The target is the bacterial septation regulator SpoVG.

Target sequence: MEITEVRVSLRNDEKLKAFVSITLNDSFVVRGLKIIHGNSGLFVAMPSRKRPDGQHQDLAHPINDVTRKYLTEKVMHEYERELSQPQVHGHSAPERGHDGHHEF

Starting nanobody, numbered sequentially along the chain: DVQLVESGGGLVQAGGSLRLSCAASGFTLDDGYTYWGRQAPGKGREWVSGILSIGGTPAYASSVKGRFTISRDNAKNTLYLQMNNLKPEDTALYYCAKYNYLKYIGGKPIISAYWGQGTQVTVSS

Predicted complex (target, then binder):
């Protein structure tokens, strides 16, 4: 499986940092991923639906750690690239933490 | 303890070259996304170049493509940026950074970001 394109749409929000879509093997698109700033740092949320009991269920997701790491890195690469294009979205540069150890 | 320490900056004439190094300690560079950024005086942060831990072609900002080359030496745990044909607009504080994938208990991966203090590059006209 190859992620051949990542599209990141930045958001001006404290917690929801971006909407994300990925293209697999130049052939299949998954939409509805998000980059979220949680209390312990950033994470990439998979597309999900809200079930009748209020719980979220992922519609698409990696099933092993190698793929999960690969997907995360591809998404974060494009996120950093988009943050360097301030005129398109009006988004400010992300706040910096500290050397070595930092909180996101 | 986790550290990223940049070196190799300095004063150079336009058209010259520098090689930046980013030495990592307390973690390995080959298990996460690593990149170089820069910040010019009075300007925001700019992403310069990045490289994935798992395969993939290095990527470059359009302003440096063809002049800069990113590389990683996993045996030395060091990220490099070879900068050729330097221009005055390349003057900035250059820093390396890393995103780690963290597996959170309960199955949610949390991403941590780390970056160094930076190394100054000054290109005189």
């Amino acid at each position: 499986m190859e992620i051949t394109e990542v599209r990141v749409s930045l958001r001006n929000d404290e917690k929801l940092k971006a909407f994300v879509s990925i293209t697999l093997n130049d052939s299949f698109v998954v939409r509805g991923l998000k980059i979220i700033h949680g209390n312990s740092g950033l994470f990439v949320a998979m597309p999900s639906r809200k079930r009748p009991d209020g719980q979220h269920q992922d519609l698409a997701h990696p099933i092993n750690d190698v793929t999960r790491k690969y997907l995360t890195e591809k998404v974060m690469h494009e996120y950093e690239r988009e943050l360097s294009q301030p005129q398109v979205h009006g988004h400010s540069a992300p706040e910096r933490g500290h050397d070595g150890h930092h909180e996101f | 303890d986790v550290q990223l320490v940049e070196s190799g900056g300095g004063l150079v004439q336009a058209g010259g070259s520098l090689r930046l190094s980013c030495a990592a300690s307390g973690f390995t560079l080959d298990d996460g996304y690593t990149y170089w950024g820069r910040q010019a005086p009075g300007k925001g942060r700019e992403w310069v170049s990045g490289i994935l831990s798992i395969g993939g072609t290095p990527a470059y900002a359009s302003s440096v493509k063809g002049r800069f080359t990113i590389s990683r030496d996993n045996a030395k745990n060091t990220l490099y940026l070879q900068m050729n044909n330097l221009k005055p607009e390349d003057t900035a504080l250059y820093y390396c950074a890393k995103y780690n994938y963290l597996k959170y208990i309960g199955g949610k991966p949390i991403i941590s970001a780390y970056w160094g203090q930076g190394t100054q590059v000054t290109v005189s006209s």

Every structure and binding effect described here is predicted by computation, not measured.

What does Tyr33→Ala do, given that this CDR1 tyrosine rests against the target's Glu73 and His77 and hydrogen-bonds to the histidine? It brings a large predicted loss, and the starting design is retained. The nanobody can no longer be placed reliably on the target. Alanine lacks both the ring and the hydroxyl, so the substitution probably removes an anchor on the target's helix.

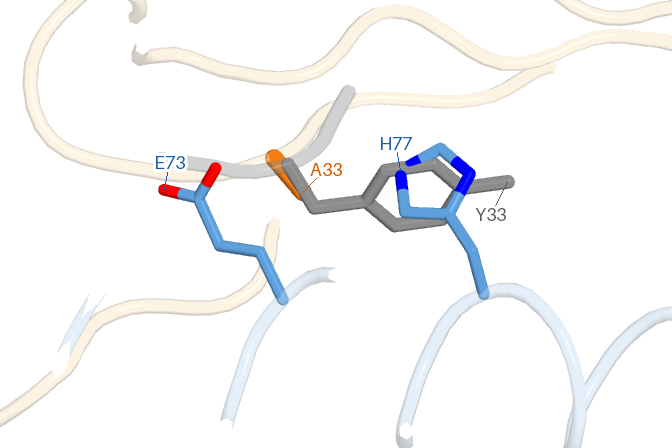
Tyr33→Ala beside target Glu73 and His77, with the old side chain in gray, the new one in orange and target residues in blue. The close-ups each come from a single predicted structure, whose polar contacts are dashed; only those that persist from model to model count as bonds in the text.

How does Ala113→Tyr fare in CDR3, where the alanine only grazes target His102? Predicted affinity is lower, so alanine stays. No dependable binding arrangement emerges for the variant. The loss of so faint a contact explains little, but a large, rigid aromatic ring may be hard to accommodate here.

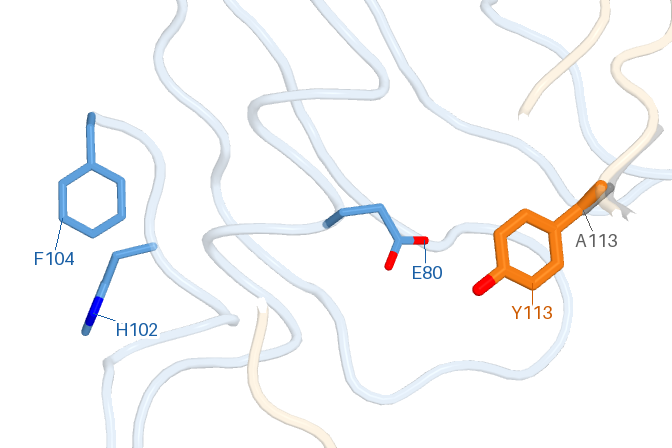
Ala113→Tyr, shown with target Glu80, His102 and Phe104.

The binder's Tyr101, in CDR3, lies against target Arg68 and Lys69. What follows from Tyr101→Gln? Predicted affinity is about the same, and the substitution is not carried forward. The binder shifts, glutamine just brushes target Lys69 and Thr72, and binder Tyr114 stops packing against target His101. The aromatic ring at position 101 appears dispensable when a neutral, polar side chain replaces it.

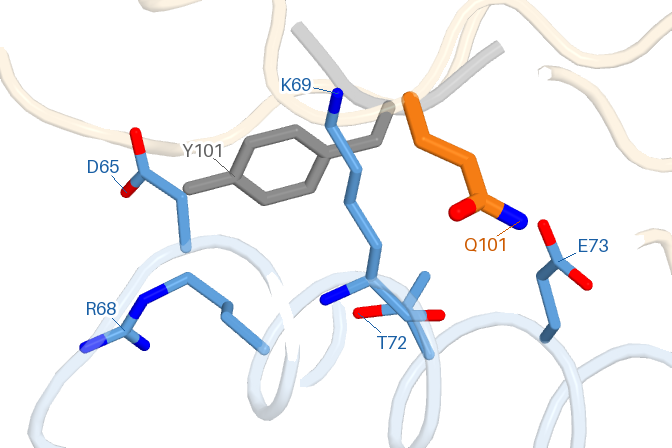
Tyr101→Gln, shown with target Asp65, Arg68, Lys69, Thr72 and Glu73.

Binder Tyr33 contacts target Glu73 and His77, while Tyr99 in CDR3 packs against target Met76 and Glu80 and hydrogen-bonds to the latter. What is the effect of Tyr33→His/Tyr99→Ile? The pair is predicted to destabilize the complex greatly and is dropped. The variant has no trustworthy placement. Losing two tyrosines that combine packing with hydrogen bonding is a plausible cause, though this step cannot separate their contributions.

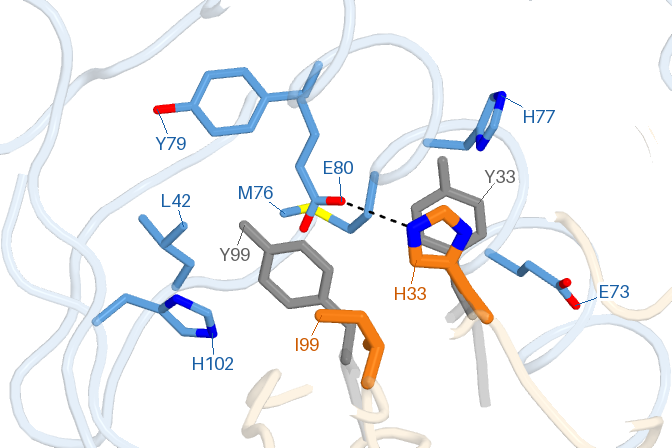
Tyr33→His/Tyr99→Ile amid target residues including Glu73, Met76, His77 and Glu80.

Leu52 in CDR2 sits against target Glu73 and Lys74, and Tyr114 in CDR3 against target His101 and His102. How does Leu52→Trp/Tyr114→Leu compare with the best design so far? It is far inferior by the score, and neither substitution is kept. Where the variant would sit is uncertain. Tryptophan may crowd the helix, or leucine may substitute poorly for a ring beside the histidines; either or both could be responsible.

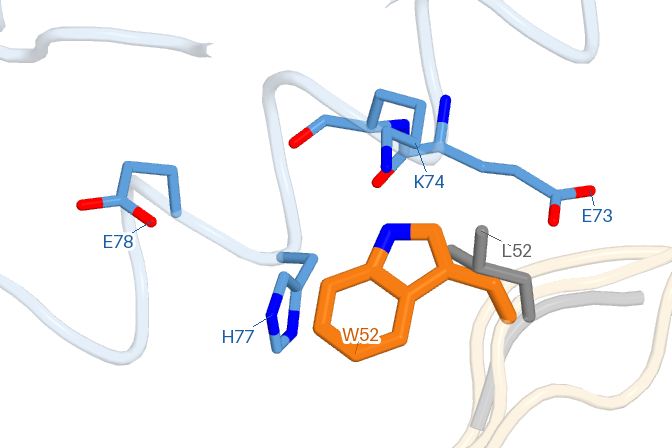
Leu52→Trp, with the variant laid onto the earlier design's pose, near target Glu73, Lys74, His77 and Glu78.

What about Ala59→Asn/Tyr114→Thr, which replaces a CDR2 alanine in light contact with target His77 and the tyrosine against target His101 and His102? Predicted affinity is much lower, leaving the starting design in place. Again the model offers no reliable complex to inspect. This step and the previous one both remove the ring at binder position 114, which suggests that it matters, but each includes another substitution that could account for the loss.

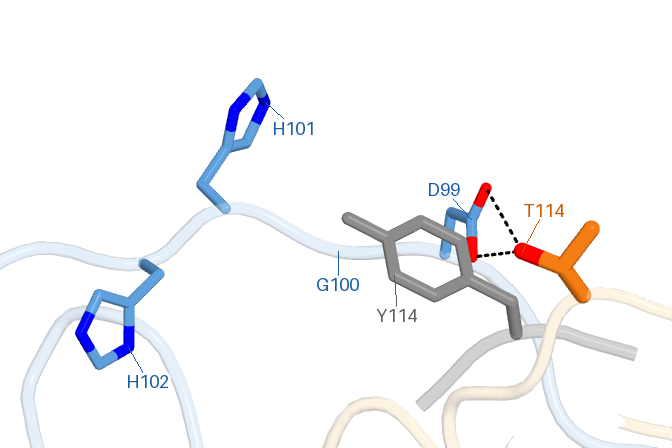
Tyr114→Thr, shown with target Asp99, Gly100, His101 and His102.

Lys103 in CDR3 forms a salt bridge with target Asp65. What does Lys103→His do? The result is level by the score, so lysine remains. Histidine makes no lasting target contact; elsewhere, binder Tyr101 gains packing against target Glu73 and binder Tyr114 loses its packing against target His101. The salt bridge may be worth little, as is common for charge pairs exposed to water, or the other changes may offset its loss.

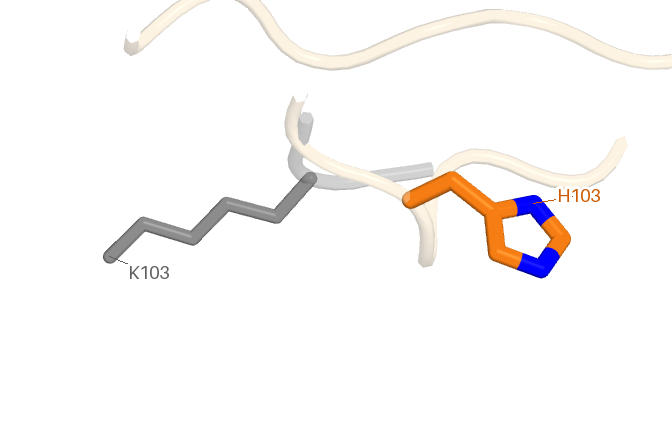
Lys103→His, with the old binder laid onto the new pose and no target residue close enough to be drawn.

Ser112 in CDR3 has no consistent contact with the target. What comes of Ser112→Lys? A large predicted gain makes this the best design so far. The lysine packs against target Glu103, and the binder's framework Trp115 gains contact with target His101, while binder Ile111 loses contact with target Phe43. A longer, positive side chain probably suits this acidic spot in the target's C-terminal tail, although the modelled contact is packing rather than a salt bridge.

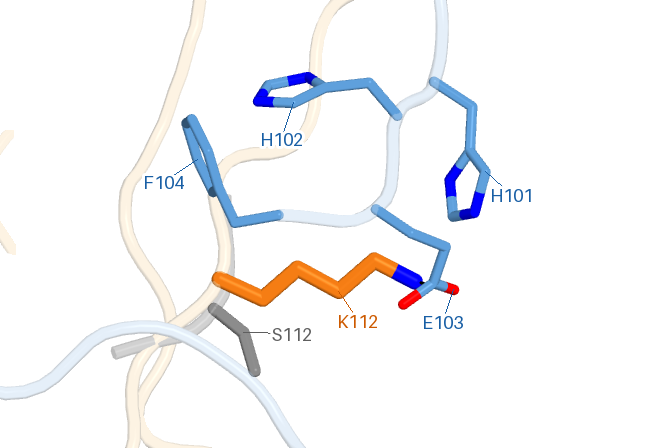
Ser112→Lys, shown with target His101, His102, Glu103 and Phe104.

With Lys112 in place, binder Tyr101 leans on target Lys69. How does Tyr101→Asp turn out? It is predicted to destabilize the complex strongly, and tyrosine is retained. Aspartate scarcely reaches Lys69 and the binder moves, its Ile111 regaining target Phe43 and its Trp115 losing target His101. Since glutamine is tolerated here in the starting design, ring loss alone is an unlikely explanation. Aspartate's short reach, or its negative charge near target Glu73, may be the difficulty.

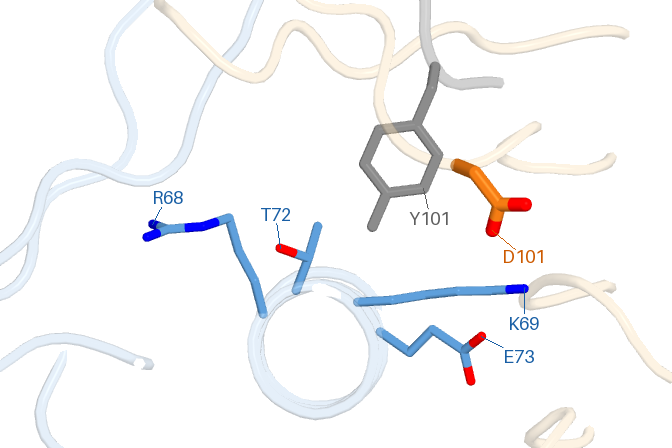
Tyr101→Asp, shown with target Arg68, Lys69, Thr72 and Glu73.

Binder Tyr114 now only skims target Gly100 and His101. What happens when Tyr114→Phe removes its hydroxyl? There is no clear predicted gain or loss, and the substitution is set aside. Phenylalanine makes a glancing contact with target Glu103. The hydroxyl seems unnecessary in this design, while the importance of the ring remains open.

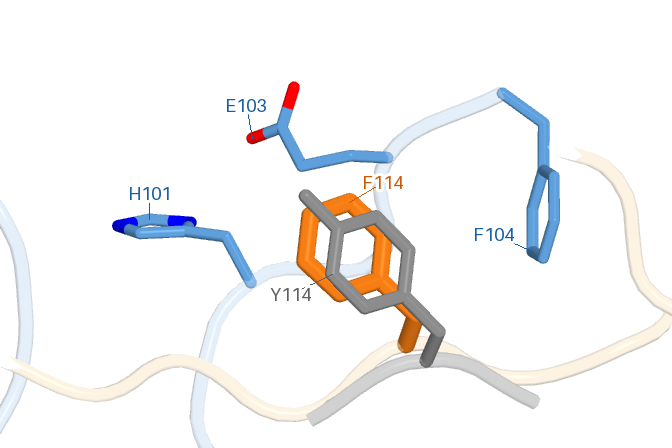
Tyr114→Phe, shown with target His101, Glu103 and Phe104.

Ile54 in CDR2 lightly touches target Val66, Lys69, Tyr70 and Glu73. Ile111 in CDR3 hydrogen-bonds backbone to backbone with target Leu42 and packs against Leu42, Thr72 and Met76. What does Ile54→Val/Ile111→Leu bring? Predicted affinity is higher, and both substitutions join the best design so far.

Valine packs against target Lys69 and Tyr70, while leucine preserves the contacts at position 111. Binder Asp31 trades a backbone hydrogen bond to target Lys69 for a salt bridge, and binder Tyr101 gains packing against target Glu73. The reshaped hydrophobic side chains may let the loops settle more snugly, but neither can be credited alone.

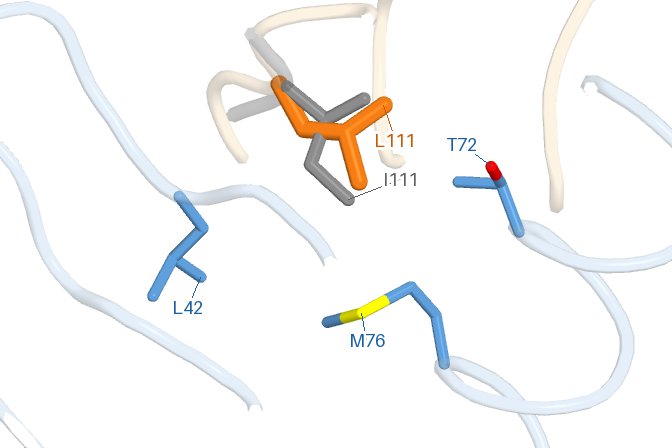
Ile111→Leu, shown with target Leu42, Thr72 and Met76.

Lys108 in CDR3 lies against Phe43 on a target strand. How does Lys108→Asn compare? The two designs are about equal by the score, and lysine stays. The binder shifts, yet asparagine also packs against Phe43, suggesting that this contact needs neither a positive charge nor a long side chain.

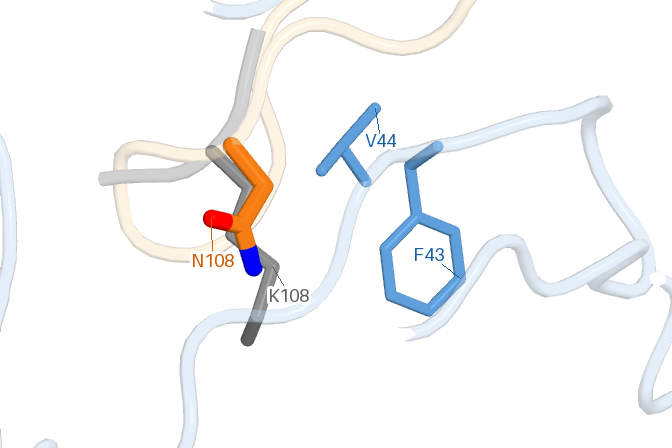
Lys108→Asn, shown with target Phe43 and Val44.

What is the effect of Asn100→Gln, which lengthens a CDR3 side chain that has no persistent target contact? Predicted affinity is essentially unchanged, and asparagine is kept. Glutamine finds no steady partner either, although the binder repositions and its Trp115 loses contact with target Arg96. Exchanging similar amides probably matters little when neither engages the target.

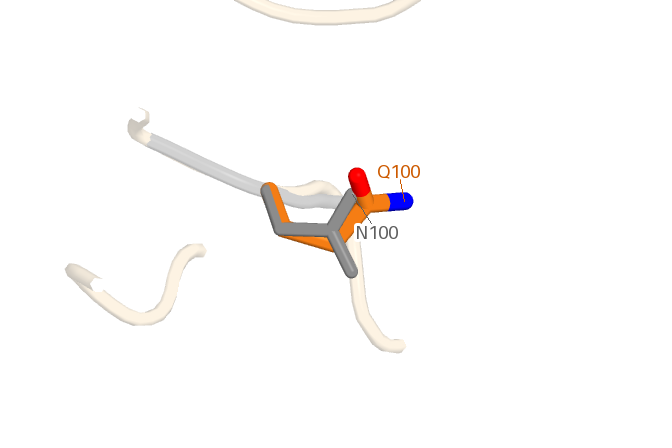
Asn100→Gln, with no target residue near enough to be drawn.

Asp31 in CDR1 forms a salt bridge with target Lys69 but also sits near the like charge of target Glu73. Which way does Asp31→Tyr go? The variant is far inferior by the score and is discarded. Tyrosine packs against Lys69 in a shifted complex. Binder Tyr104 gains contact with target Arg68, while binder Leu52 and Trp115 lose target Tyr70 and Arg96, respectively. The salt bridge probably outweighs the nearby repulsion, though the bulk of tyrosine could also contribute.

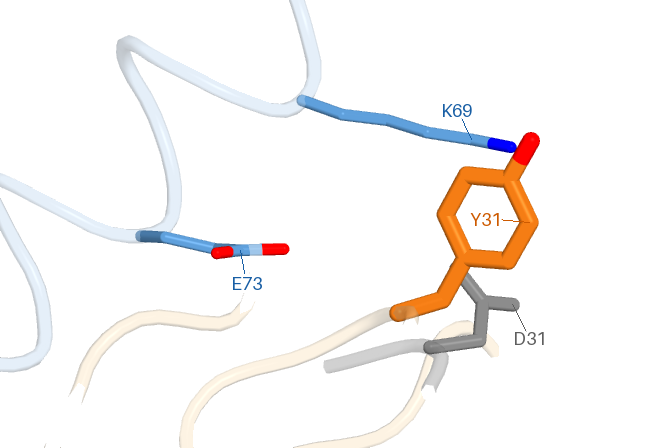
Asp31→Tyr, shown with target Lys69 and Glu73.

In the best design so far, Ala113 makes no regular contact with the target. What does Ala113→Leu do? It is predicted to stabilize the complex and is carried forward. Leucine only just reaches target Glu80, too little to explain the gain by itself. It may fill space that the larger, stiffer tyrosine cannot use, although the tyrosine variant belongs to a different sequence background.

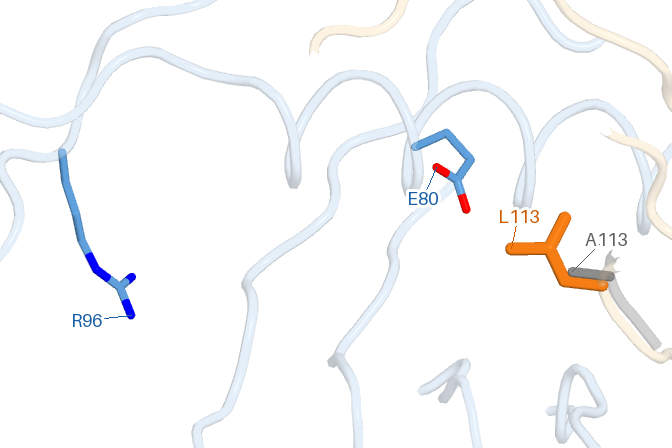
Ala113→Leu, shown with target Glu80 and Arg96.

Pro109 in CDR3 rests on target Arg68. What results from Pro109→Leu? Predicted affinity holds about steady, so proline remains. Leucine packs against target Arg68, Lys69 and Thr72. Binder Tyr104 gains a hydrogen bond to Arg68, while the backbone of binder Gly107 loses its own. The broader packing may be offset by the loss of proline's constraint on the loop.

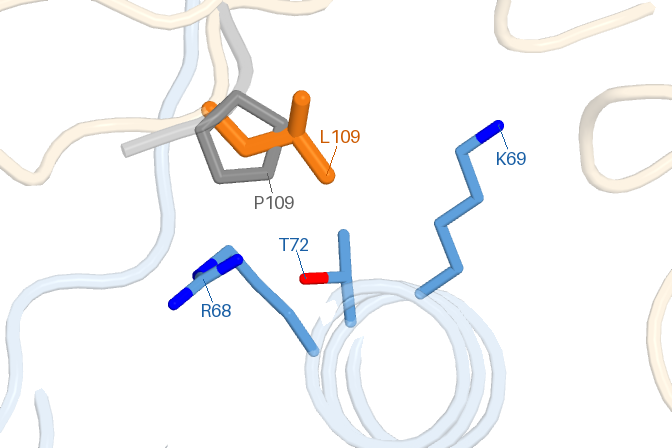
Pro109→Leu, shown with target Arg68, Lys69 and Thr72.

How does Lys108→Asn fare now that the binder carries Leu113, with the lysine still against target Phe43? It is again neutral by the score and is not adopted. Asparagine keeps the Phe43 contact. Binder Gly32 gains a backbone hydrogen bond to target Glu73, while binder Asp31 comes close to that same negative charge, effects that may cancel.

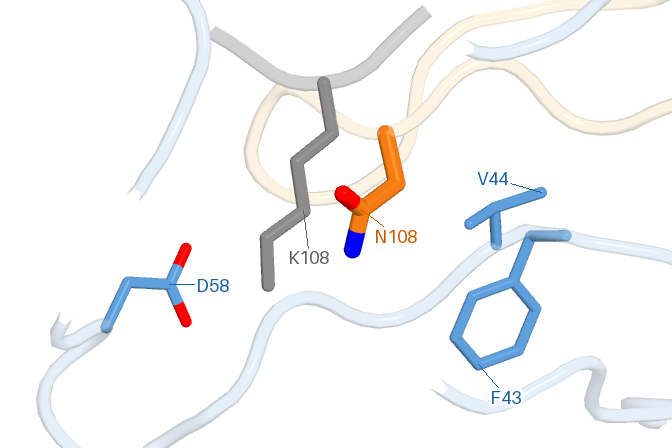
Lys108→Asn, shown with target Phe43, Val44 and Asp58.

The best design overall carries Ile54→Val/Ile111→Leu/Ser112→Lys/Ala113→Leu. Its predicted affinity is much higher than that of the starting nanobody, and its interface is modelled with confidence.

Final sequence: DVQLVESGGGLVQAGGSLRLSCAASGFTLDDGYTYWGRQAPGKGREWVSGILSVGGTPAYASSVKGRFTISRDNAKNTLYLQMNNLKPEDTALYYCAKYNYLKYIGGKPILKLYWGQGTQVTVSS

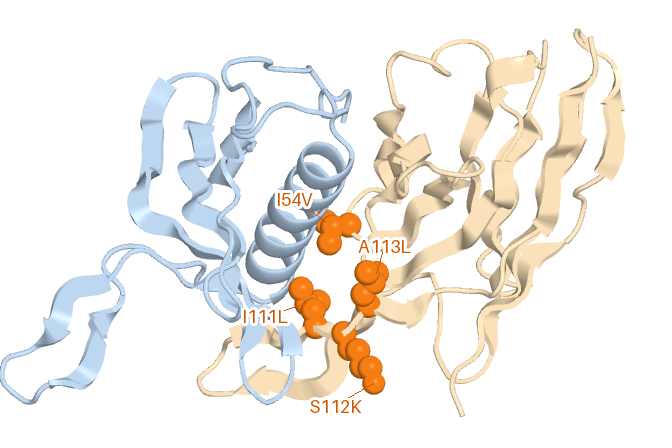
The whole final complex, with the target in pale blue, the binder in pale orange and side chains that differ from the start as orange spheres.

The predictions favor a binder that covers the target's helix from Asp65 to Ser84 and the neighboring strand at Leu42 and Phe43. On the helix, binder Tyr33, Tyr35 and Tyr99 combine aromatic packing with hydrogen bonds to target His77 or Glu80, supported by framework Trp47. Binder Leu52 and Val54 supply aliphatic packing, Ser53 hydrogen-bonds to target Glu73, and an acidic residue at binder position 31 pairs with target Lys69. Binder residues 108 to 111 cover the strand and adjacent helix, with Leu111 providing hydrophobic packing and a backbone hydrogen bond to target Leu42.

The predictions also favor lysine at binder position 112 and leucine at 113, though neither is among the final model's main contacts. Binder positions 100, 103, 108 and 109 tolerate the substitutions tried, as do 101 with glutamine and 114 with phenylalanine. The choices to avoid in the binder are alanine at 33, tyrosine at 31 or 113, and aspartate at 101. Tyr33→His/Tyr99→Ile, Leu52→Trp/Tyr114→Leu and Ala59→Asn/Tyr114→Thr are disfavored as pairs, so the cautious choice is to keep aromatic rings at 99 and 114 and the original side chains at 33, 52 and 59.